# Side-chain edits in an antibody Fv directed at citrate lyase acyl carrier protein

The starting design is an antibody Fv modelled against bacterial citrate lyase acyl carrier protein, with loops from both variable domains lying across a surface of strands and helix. The structures and binding effects described here are model predictions, and experiments might show something different.

Starting design: VH: QVQLQESGPGLVKPSETLSLTCTVSGFGEDRVQWHWVRQAPGKGLEWLGVINNSERTYYNTPFTSRLTISVDTSKNQFSLKLSSVTAADTAVYYCARSYFDVIDHWGQGTLVTVSS VL: EIVLTQSPDFQSVTPKEKVTITCRASQSVDTFLHWYQQKPDQSPKLLIKHASTLQSGIPSRFSGSGSGTDFTLTINSLEAEDAATYYCQQSFDGPWTFGQGTKLEIK

Target sequence: MEIYNKGIAGTLESSDAMITVEPNESGIELYVDSVVMNVYGRQIKELILKTLATLEVAKAKVTVIDKGALECTLKARLECAVYRSCDASRKNIPWENI

The two are predicted to dock like this:
Amino acid sequence: MEIYNKGIAGTLESSDAMITVEPNESGIELYVDSVVMNVYGRQIKELILKTLATLEVAKAKVTVIDKGALECTLKARLECAVYRSCDASRKNIPWENI
Amino acid sequence: QVQLQESGPGLVKPSETLSLTCTVSGFGEDRVQWHWVRQAPGKGLEWLGVINNSERTYYNTPFTSRLTISVDTSKNQFSLKLSSVTAADTAVYYCARSYFDVIDHWGQGTLVTVSS
Amino acid sequence: EIVLTQSPDFQSVTPKEKVTITCRASQSVDTFLHWYQQKPDQSPKLLIKHASTLQSGIPSRFSGSGSGTDFTLTINSLEAEDAATYYCQQSFDGPWTFGQGTKLEIK
Repeated sequence: MEIYNKGIAGTLESSDAMITVEPNESGIELYVDSVVMNVYGRQIKELILKTLATLEVAKAKVTVIDKGALECTLKARLECAVYRSCDASRKNIPWENI
Repeated sequence: QVQLQESGPGLVKPSETLSLTCTVSGFGEDRVQWHWVRQAPGKGLEWLGVINNSERTYYNTPFTSRLTISVDTSKNQFSLKLSSVTAADTAVYYCARSYFDVIDHWGQGTLVTVSS
Repeated sequence: EIVLTQSPDFQSVTPKEKVTITCRASQSVDTFLHWYQQKPDQSPKLLIKHASTLQSGIPSRFSGSGSGTDFTLTINSLEAEDAATYYCQQSFDGPWTFGQGTKLEIK
């Protein structure tokens, strides 16, 4: 998938994460801030990178502000942010009612 | 603009505790963490550990029993205590700031010599 | 712990030449690799973040590339003021680690 615009998903509430996806000139540039650095640092980075690879995103700037989200929440927020960052003219993007 | 300044004694006797303070302008920014890094004379950079404004810490493995990093947000300061020092702890000590995972600002460094 | 090995340890170079410094990680750090310049008797200064992103205020002759385990810092046309020691640093996994450094001197 190709990133054309800024896409945001999630909140800064406890047990959630806010994820921002933006265009990047080359590769993945990932920024992570988490309430639990030692426990979530590497795991969060690996989850984000794996999910981007599954979505075939080769170039993006991704900012994750994690307030203690579960892995399933992190994945869902990232997928949503990616879909929101794609060309809005793309049909069949599976947006949740939010 | 963020500025960091180390202060503390430049000479410490073996077996005693090395104690340094870093004073920071621009302390209240979100997504920042406070680091200590040292450099022995003629050697490379060695990361010691980090603290955030919520007082969570991570210490490099060799220092987990001797190192304490503390933060005082009311004074815009964070500090280093390294106990039971030897000559091997002689180094220039830097305080530094990271924004997310990137160390982007460094203090000027202060030389601490461990000698009798 | 992730070990970073730089090459070369030392290089003597002529102004205006292209300089390449490498950093090899013992395991993948993806793009969580940063480059610092330390001039004699000075504190380190951030040059490149996340493998390839130039820090604000850094001259465009500096560039970075790579991902995973192999990274390169390039100085496209060396200036005399670039005489310094250069360090790579990874932030992928704790503890954070630095390479051993690469010292550049001007002929």

Binder residues carry the prefix H: or L: for the heavy or light chain, and target residues have no prefix. Numbering is sequential along each chain and follows no antibody scheme.

On the target's strands, H:Phe100 rests against Tyr31, Val32, Asp33, Thr63 and Ile65, H:Arg31 pairs with Asp33, and L:His50 and L:Thr53 meet Glu29. On the helical side, L:Phe92 lies along Arg42, Lys45 and Glu46, L:Asp93 forms a salt bridge with Arg42, and L:Asp30 touches Leu49. L:Phe32 spans the two regions. Each mutant is made from, and compared with, the best design so far, called the parent.

## L:F32E

The edit L:F32E, in CDR-L1, is predicted to impair binding severely. In the parent, L:Phe32 sits against Leu30 and Lys45, where its ring can cover both a hydrophobic side chain and the aliphatic stem of a lysine. The mutant cannot be placed reliably on the target, so its contacts are unknown. A plausible reading is that glutamate removes this cover and brings a charge next to Leu30. The starting design remains the parent.

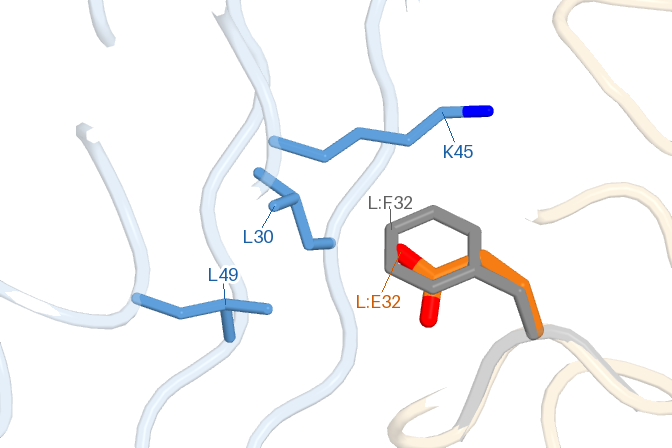
L:F32E laid onto the parent's pose, with the old side chain in gray, the new one in orange, and target residues Leu30, Lys45 and Leu49 in blue. Here and below, any dashes link polar atoms that lie close in one sampled model; only those that persist from model to model count as bonds in the text.

## L:G94L

In CDR-L3, L:G94L is predicted to improve binding. L:Gly94 makes no consistent contact with the target, whereas L:Leu94 reaches Asn38 and packs against it. A hydrogen bond also appears between the backbone of H:Thr57 and Asn38. The leucine probably fills unused space and helps hold the asparagine where the heavy chain can engage it. The edit is carried forward.

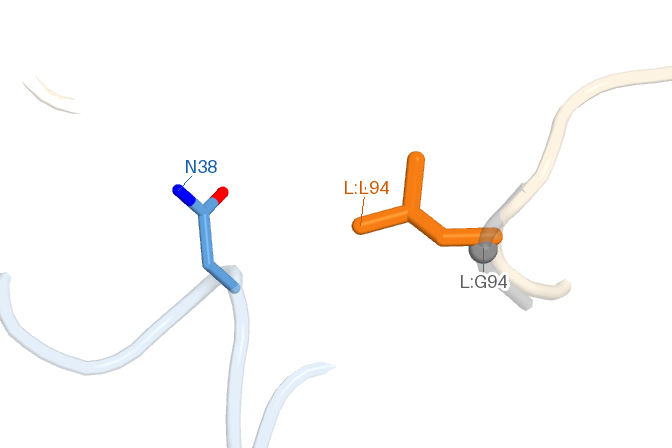
L:G94L beside target residue Asn38.

## H:R31H

H:R31H, in CDR-H1, gives a predicted gain. H:Arg31 contacts Asp33 and Ile65 and forms a salt bridge with the aspartate, but it also lies close to the like charge of Lys67. H:His31 keeps both packing partners and hydrogen-bonds to Asp33. Because histidine is mostly uncharged at neutral pH, it may satisfy the aspartate without being repelled by the lysine, a reminder that a salt bridge has to be judged together with its neighbours. The parent is now L:G94L + H:R31H.

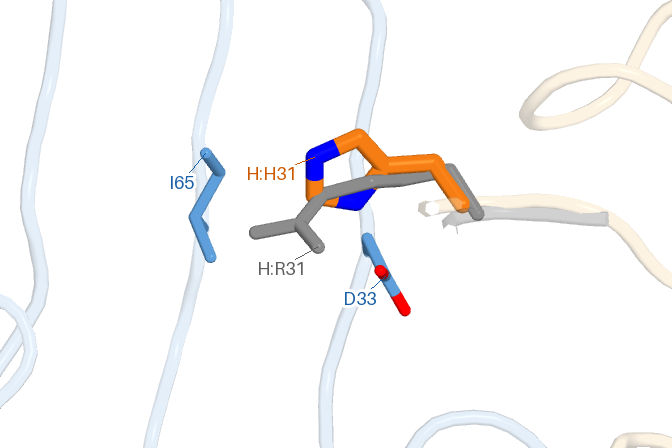
H:R31H with target residues Asp33 and Ile65.

## L:F32E on the L:G94L + H:R31H parent

Made again in this background, L:F32E is predicted to be strongly deleterious. The ring that lies against Leu30 and Lys45 is removed, and once more no dependable pose emerges. The gains around Asn38 and Asp33 apparently cannot compensate, and the edit is dropped.

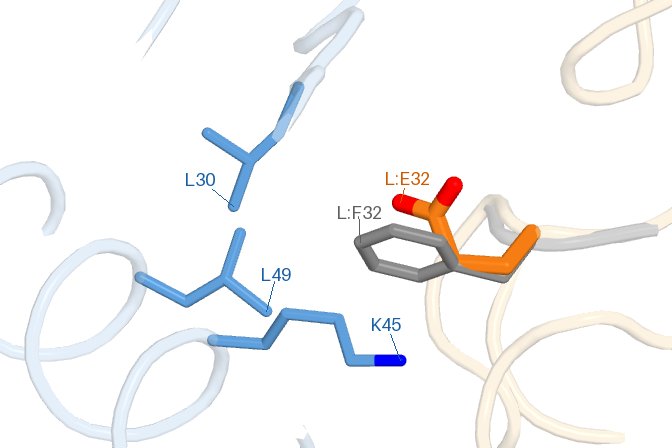
L:F32E superposed on the pose of the current parent, near target residues Leu30, Lys45 and Leu49.

## L:F92K

A large predicted loss follows L:F92K in CDR-L3. The parent's L:Phe92 lies against Arg42 and Glu46, while its backbone hydrogen-bonds to Lys45. L:Lys92 retains only the backbone bond, and the contact between L:Leu94 and Asn38 disappears too. Although these helical residues are charged, their side chains offer nonpolar stems that a flat ring can cover. A flexible cation is probably a poor substitute, especially near Arg42 and Lys45. The parent is unchanged.

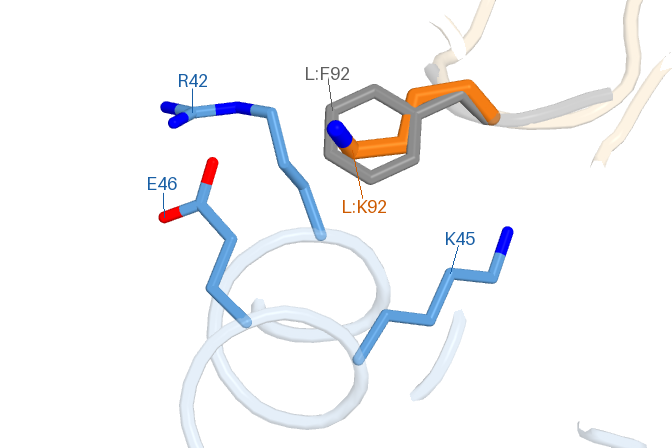
L:F92K with target residues Arg42, Lys45 and Glu46.

## H:F100S

H:F100S, in CDR-H3, is predicted to impair binding greatly. H:Phe100 covers a strand patch made of Tyr31, Val32, Asp33 and Thr63, whereas H:Ser100 only grazes Glu29, Leu30 and Tyr31, and the Fv shifts on the target. H:His31 moves onto Tyr31 and Thr63, giving up its hydrogen bond to Asp33 and its contact with Ile65. H:Gln33 also comes to rest on Tyr31, and the bond from H:Thr57 to Asn38 is lost. The phenylalanine thus appears to set the position of the heavy chain as well as burying surface, and it is retained.

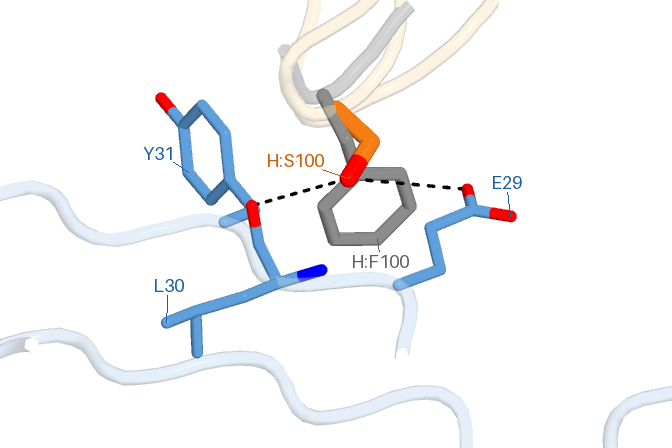
H:F100S with the parent binder laid onto the mutant's pose, showing target residues Glu29, Leu30 and Tyr31.

## L:F92R

The mutant L:F92R shows a large predicted loss. L:Arg92 preserves the backbone hydrogen bond to Lys45 and the contact with Arg42, and it exchanges the ring's packing against Glu46 for a salt bridge. It also places a positive charge close to Arg42, which may cost more than the new ion pair returns. Taken with the lysine mutant, this suggests that the site prefers a neutral ring to a cation. L:Phe92 stays.

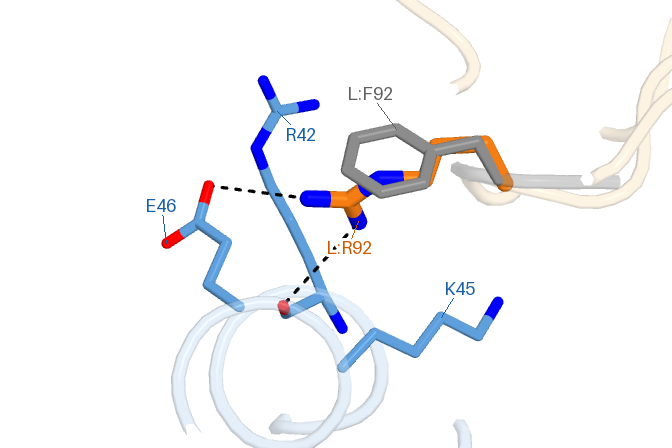
L:F92R among target residues Arg42, Lys45 and Glu46.

## L:F32D

L:F32D is predicted to be highly deleterious. L:Asp32 forms a salt bridge with Lys45 but does not reproduce the ring's packing against Leu30 and Lys45. Nearby, L:His50 gains hydrogen bonds to Tyr31 and the backbone of Leu30, while L:Phe92 loses touch with Glu46. Both acidic replacements therefore fare badly here, most likely because exposed polar interactions, which compete with water, do not repay the loss of buried nonpolar surface. The edit is not kept.

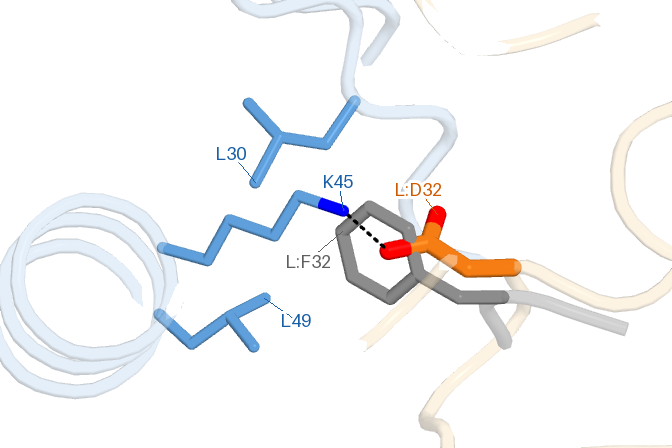
L:F32D with target residues Leu30, Lys45 and Leu49.

## L:K49L

The framework edit L:K49L is predicted to impair binding sharply. L:Lys49 makes only glancing contact with Glu29 and Tyr31, and the mutant yields no trustworthy pose. Such light contacts do not explain so large an effect. The lysine might offer a favorable charge near Glu29 or support the adjoining CDR-L2 loop, but both ideas are conjecture. The parent keeps L:Lys49.

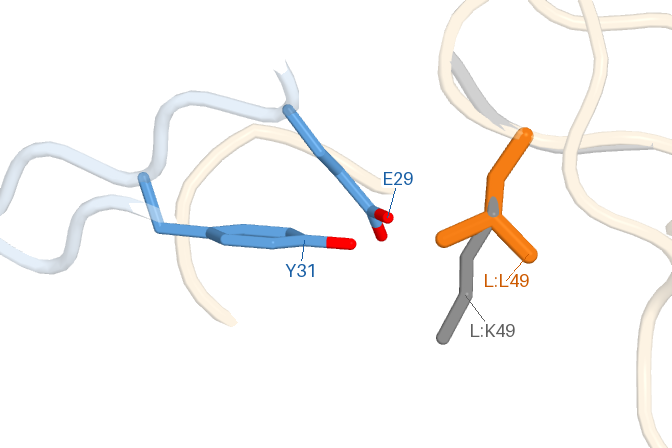
L:K49L laid onto the parent's pose, beside target residues Glu29 and Tyr31.

## H:R56V

H:R56V, in CDR-H2, is predicted to be neutral. H:Arg56 hydrogen-bonds to the backbone of Val35 in a target loop, whereas the shorter H:Val56 merely brushes Asn38. The lost bond seems to contribute little, as is common when a long, flexible side chain must be immobilized to make one. The edit is not carried forward.

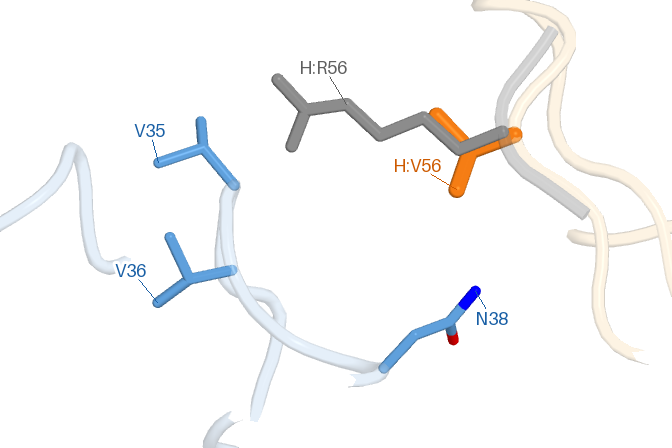
H:R56V with target residues Val35, Val36 and Asn38.

## H:Y58F

Predicted binding is essentially unchanged by H:Y58F, also in CDR-H2. H:Tyr58 is only marginally in contact with Asn38, and H:Phe58 settles against it more fully. The hydroxyl appears dispensable, yet the closer contact brings no evident advantage, so the parent stands.

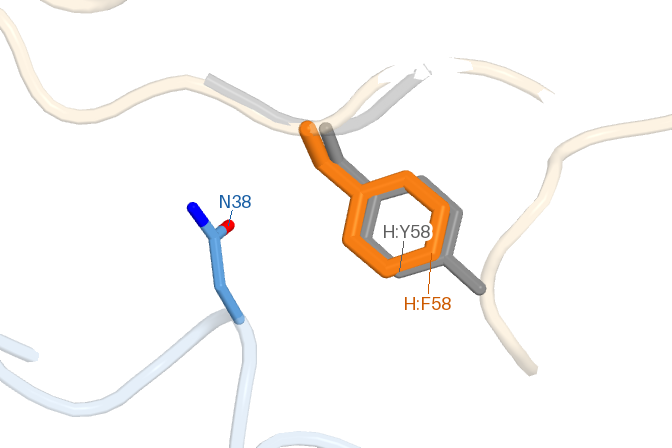
H:Y58F next to target residue Asn38.

## L:L94S

L:L94S produces a large predicted loss. In place of the leucine's packing against Asn38, L:Ser94 hydrogen-bonds to that residue's backbone, and the surrounding contacts reorganize. Asn38 bonds to the backbone of H:Arg56 instead of H:Thr57 and meets H:Tyr58, while H:Phe100 picks up Ile65. Farther away, L:Thr31 loses its bond to the Ile28 backbone and L:His50 its contact with Glu29. Since leucine outperforms both glycine and serine, nonpolar bulk at this position probably helps to seat the whole light chain. L:Leu94 is retained.

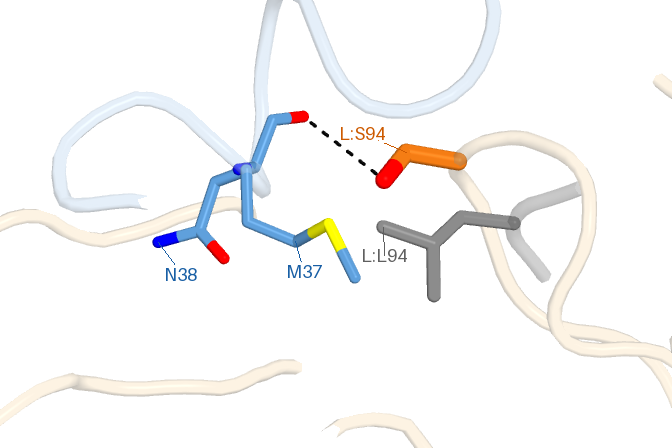
L:L94S with target residues Met37 and Asn38.

## H:H31G

Removing the side chain through H:H31G is predicted to be strongly deleterious. H:His31 hydrogen-bonds to Asp33 and lies against both Asp33 and Ile65, while the glycine mutant has no reliably modelled arrangement on the target. Glycine avoids a charge near Lys67 just as histidine does, so avoiding that charge is evidently not enough. The side-chain contacts probably matter in their own right, and glycine may also loosen the loop. The histidine stays.

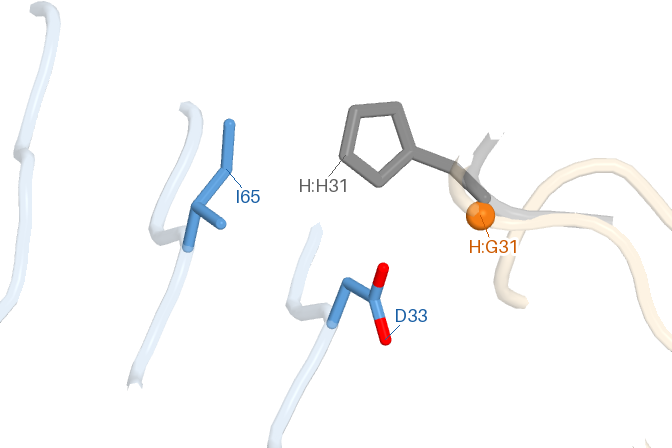
H:H31G superposed on the parent's pose, with target residues Asp33 and Ile65.

## L:D30Y

L:D30Y, in CDR-L1, is predicted to be beneficial. Both L:Asp30 and L:Tyr30 rest against Leu49, so the partner is the same and the difference presumably lies in the chemistry. An aromatic ring offers the leucine a broad nonpolar face, whereas a carboxylate pays to shed water beside it. The edit joins the parent, which becomes L:G94L + H:R31H + L:D30Y.

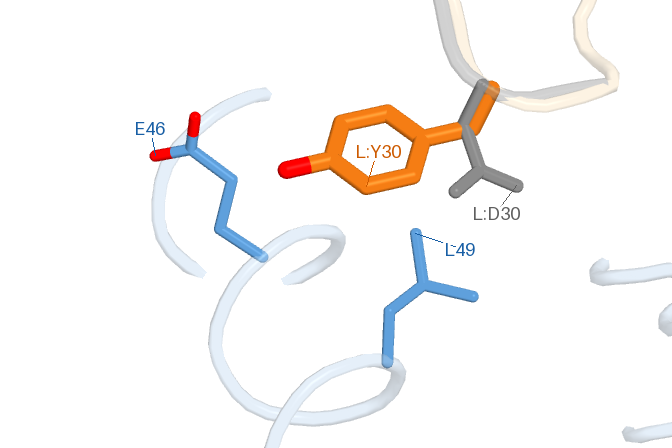
L:D30Y with target residues Glu46 and Leu49.

## L:Q27A

The CDR-L1 edit L:Q27A is predicted to be neutral. In this parent L:Gln27 hydrogen-bonds to Arg42, and L:Ala27 has no persistent contact with the target. The bond may be redundant because L:Phe92 and L:Asp93 already engage the same arginine. The glutamine is left in place.

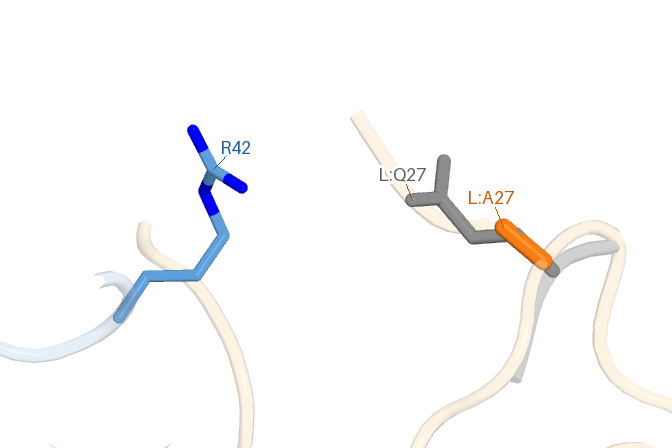
L:Q27A beside target residue Arg42.

## L:G94L + H:R31H + L:D30Y

The best design overall combines L:G94L + H:R31H + L:D30Y. It shows a large predicted gain over the starting design, and its interface is modelled with confidence.

Final design: VH: QVQLQESGPGLVKPSETLSLTCTVSGFGEDHVQWHWVRQAPGKGLEWLGVINNSERTYYNTPFTSRLTISVDTSKNQFSLKLSSVTAADTAVYYCARSYFDVIDHWGQGTLVTVSS VL: EIVLTQSPDFQSVTPKEKVTITCRASQSVYTFLHWYQQKPDQSPKLLIKHASTLQSGIPSRFSGSGSGTDFTLTINSLEAEDAATYYCQQSFDLPWTFGQGTKLEIK

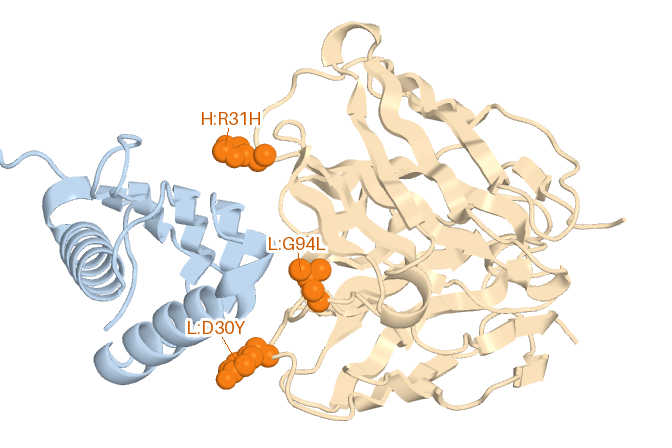
The whole final complex, with the target in pale blue, the binder in pale orange, and the side chains changed by L:G94L + H:R31H + L:D30Y as orange spheres.

The predictions favor a binder that covers this target with aromatic and nonpolar side chains, even where the surface is charged. The interface is carried by H:Phe100 on the strand patch around Tyr31, L:Phe32 against Leu30 and Lys45, and L:Phe92 along Arg42, Lys45 and Glu46. Around these rings, the preferred residues are a leucine at L:94 to meet Asn38, a tyrosine at L:30 to cover Leu49, and a histidine at H:31, which bonds to Asp33 and touches Ile65 without bringing a full charge toward Lys67. The predictions also favor keeping L:Lys49, for reasons that remain unclear, whereas H:56, H:58 and L:27 each tolerate the one replacement tried.

The changes to avoid are acids at L:32, cations at L:92, and small side chains at H:100, H:31 or L:94. In these models, a new salt bridge or hydrogen bond does not make up for the packing given up to form it.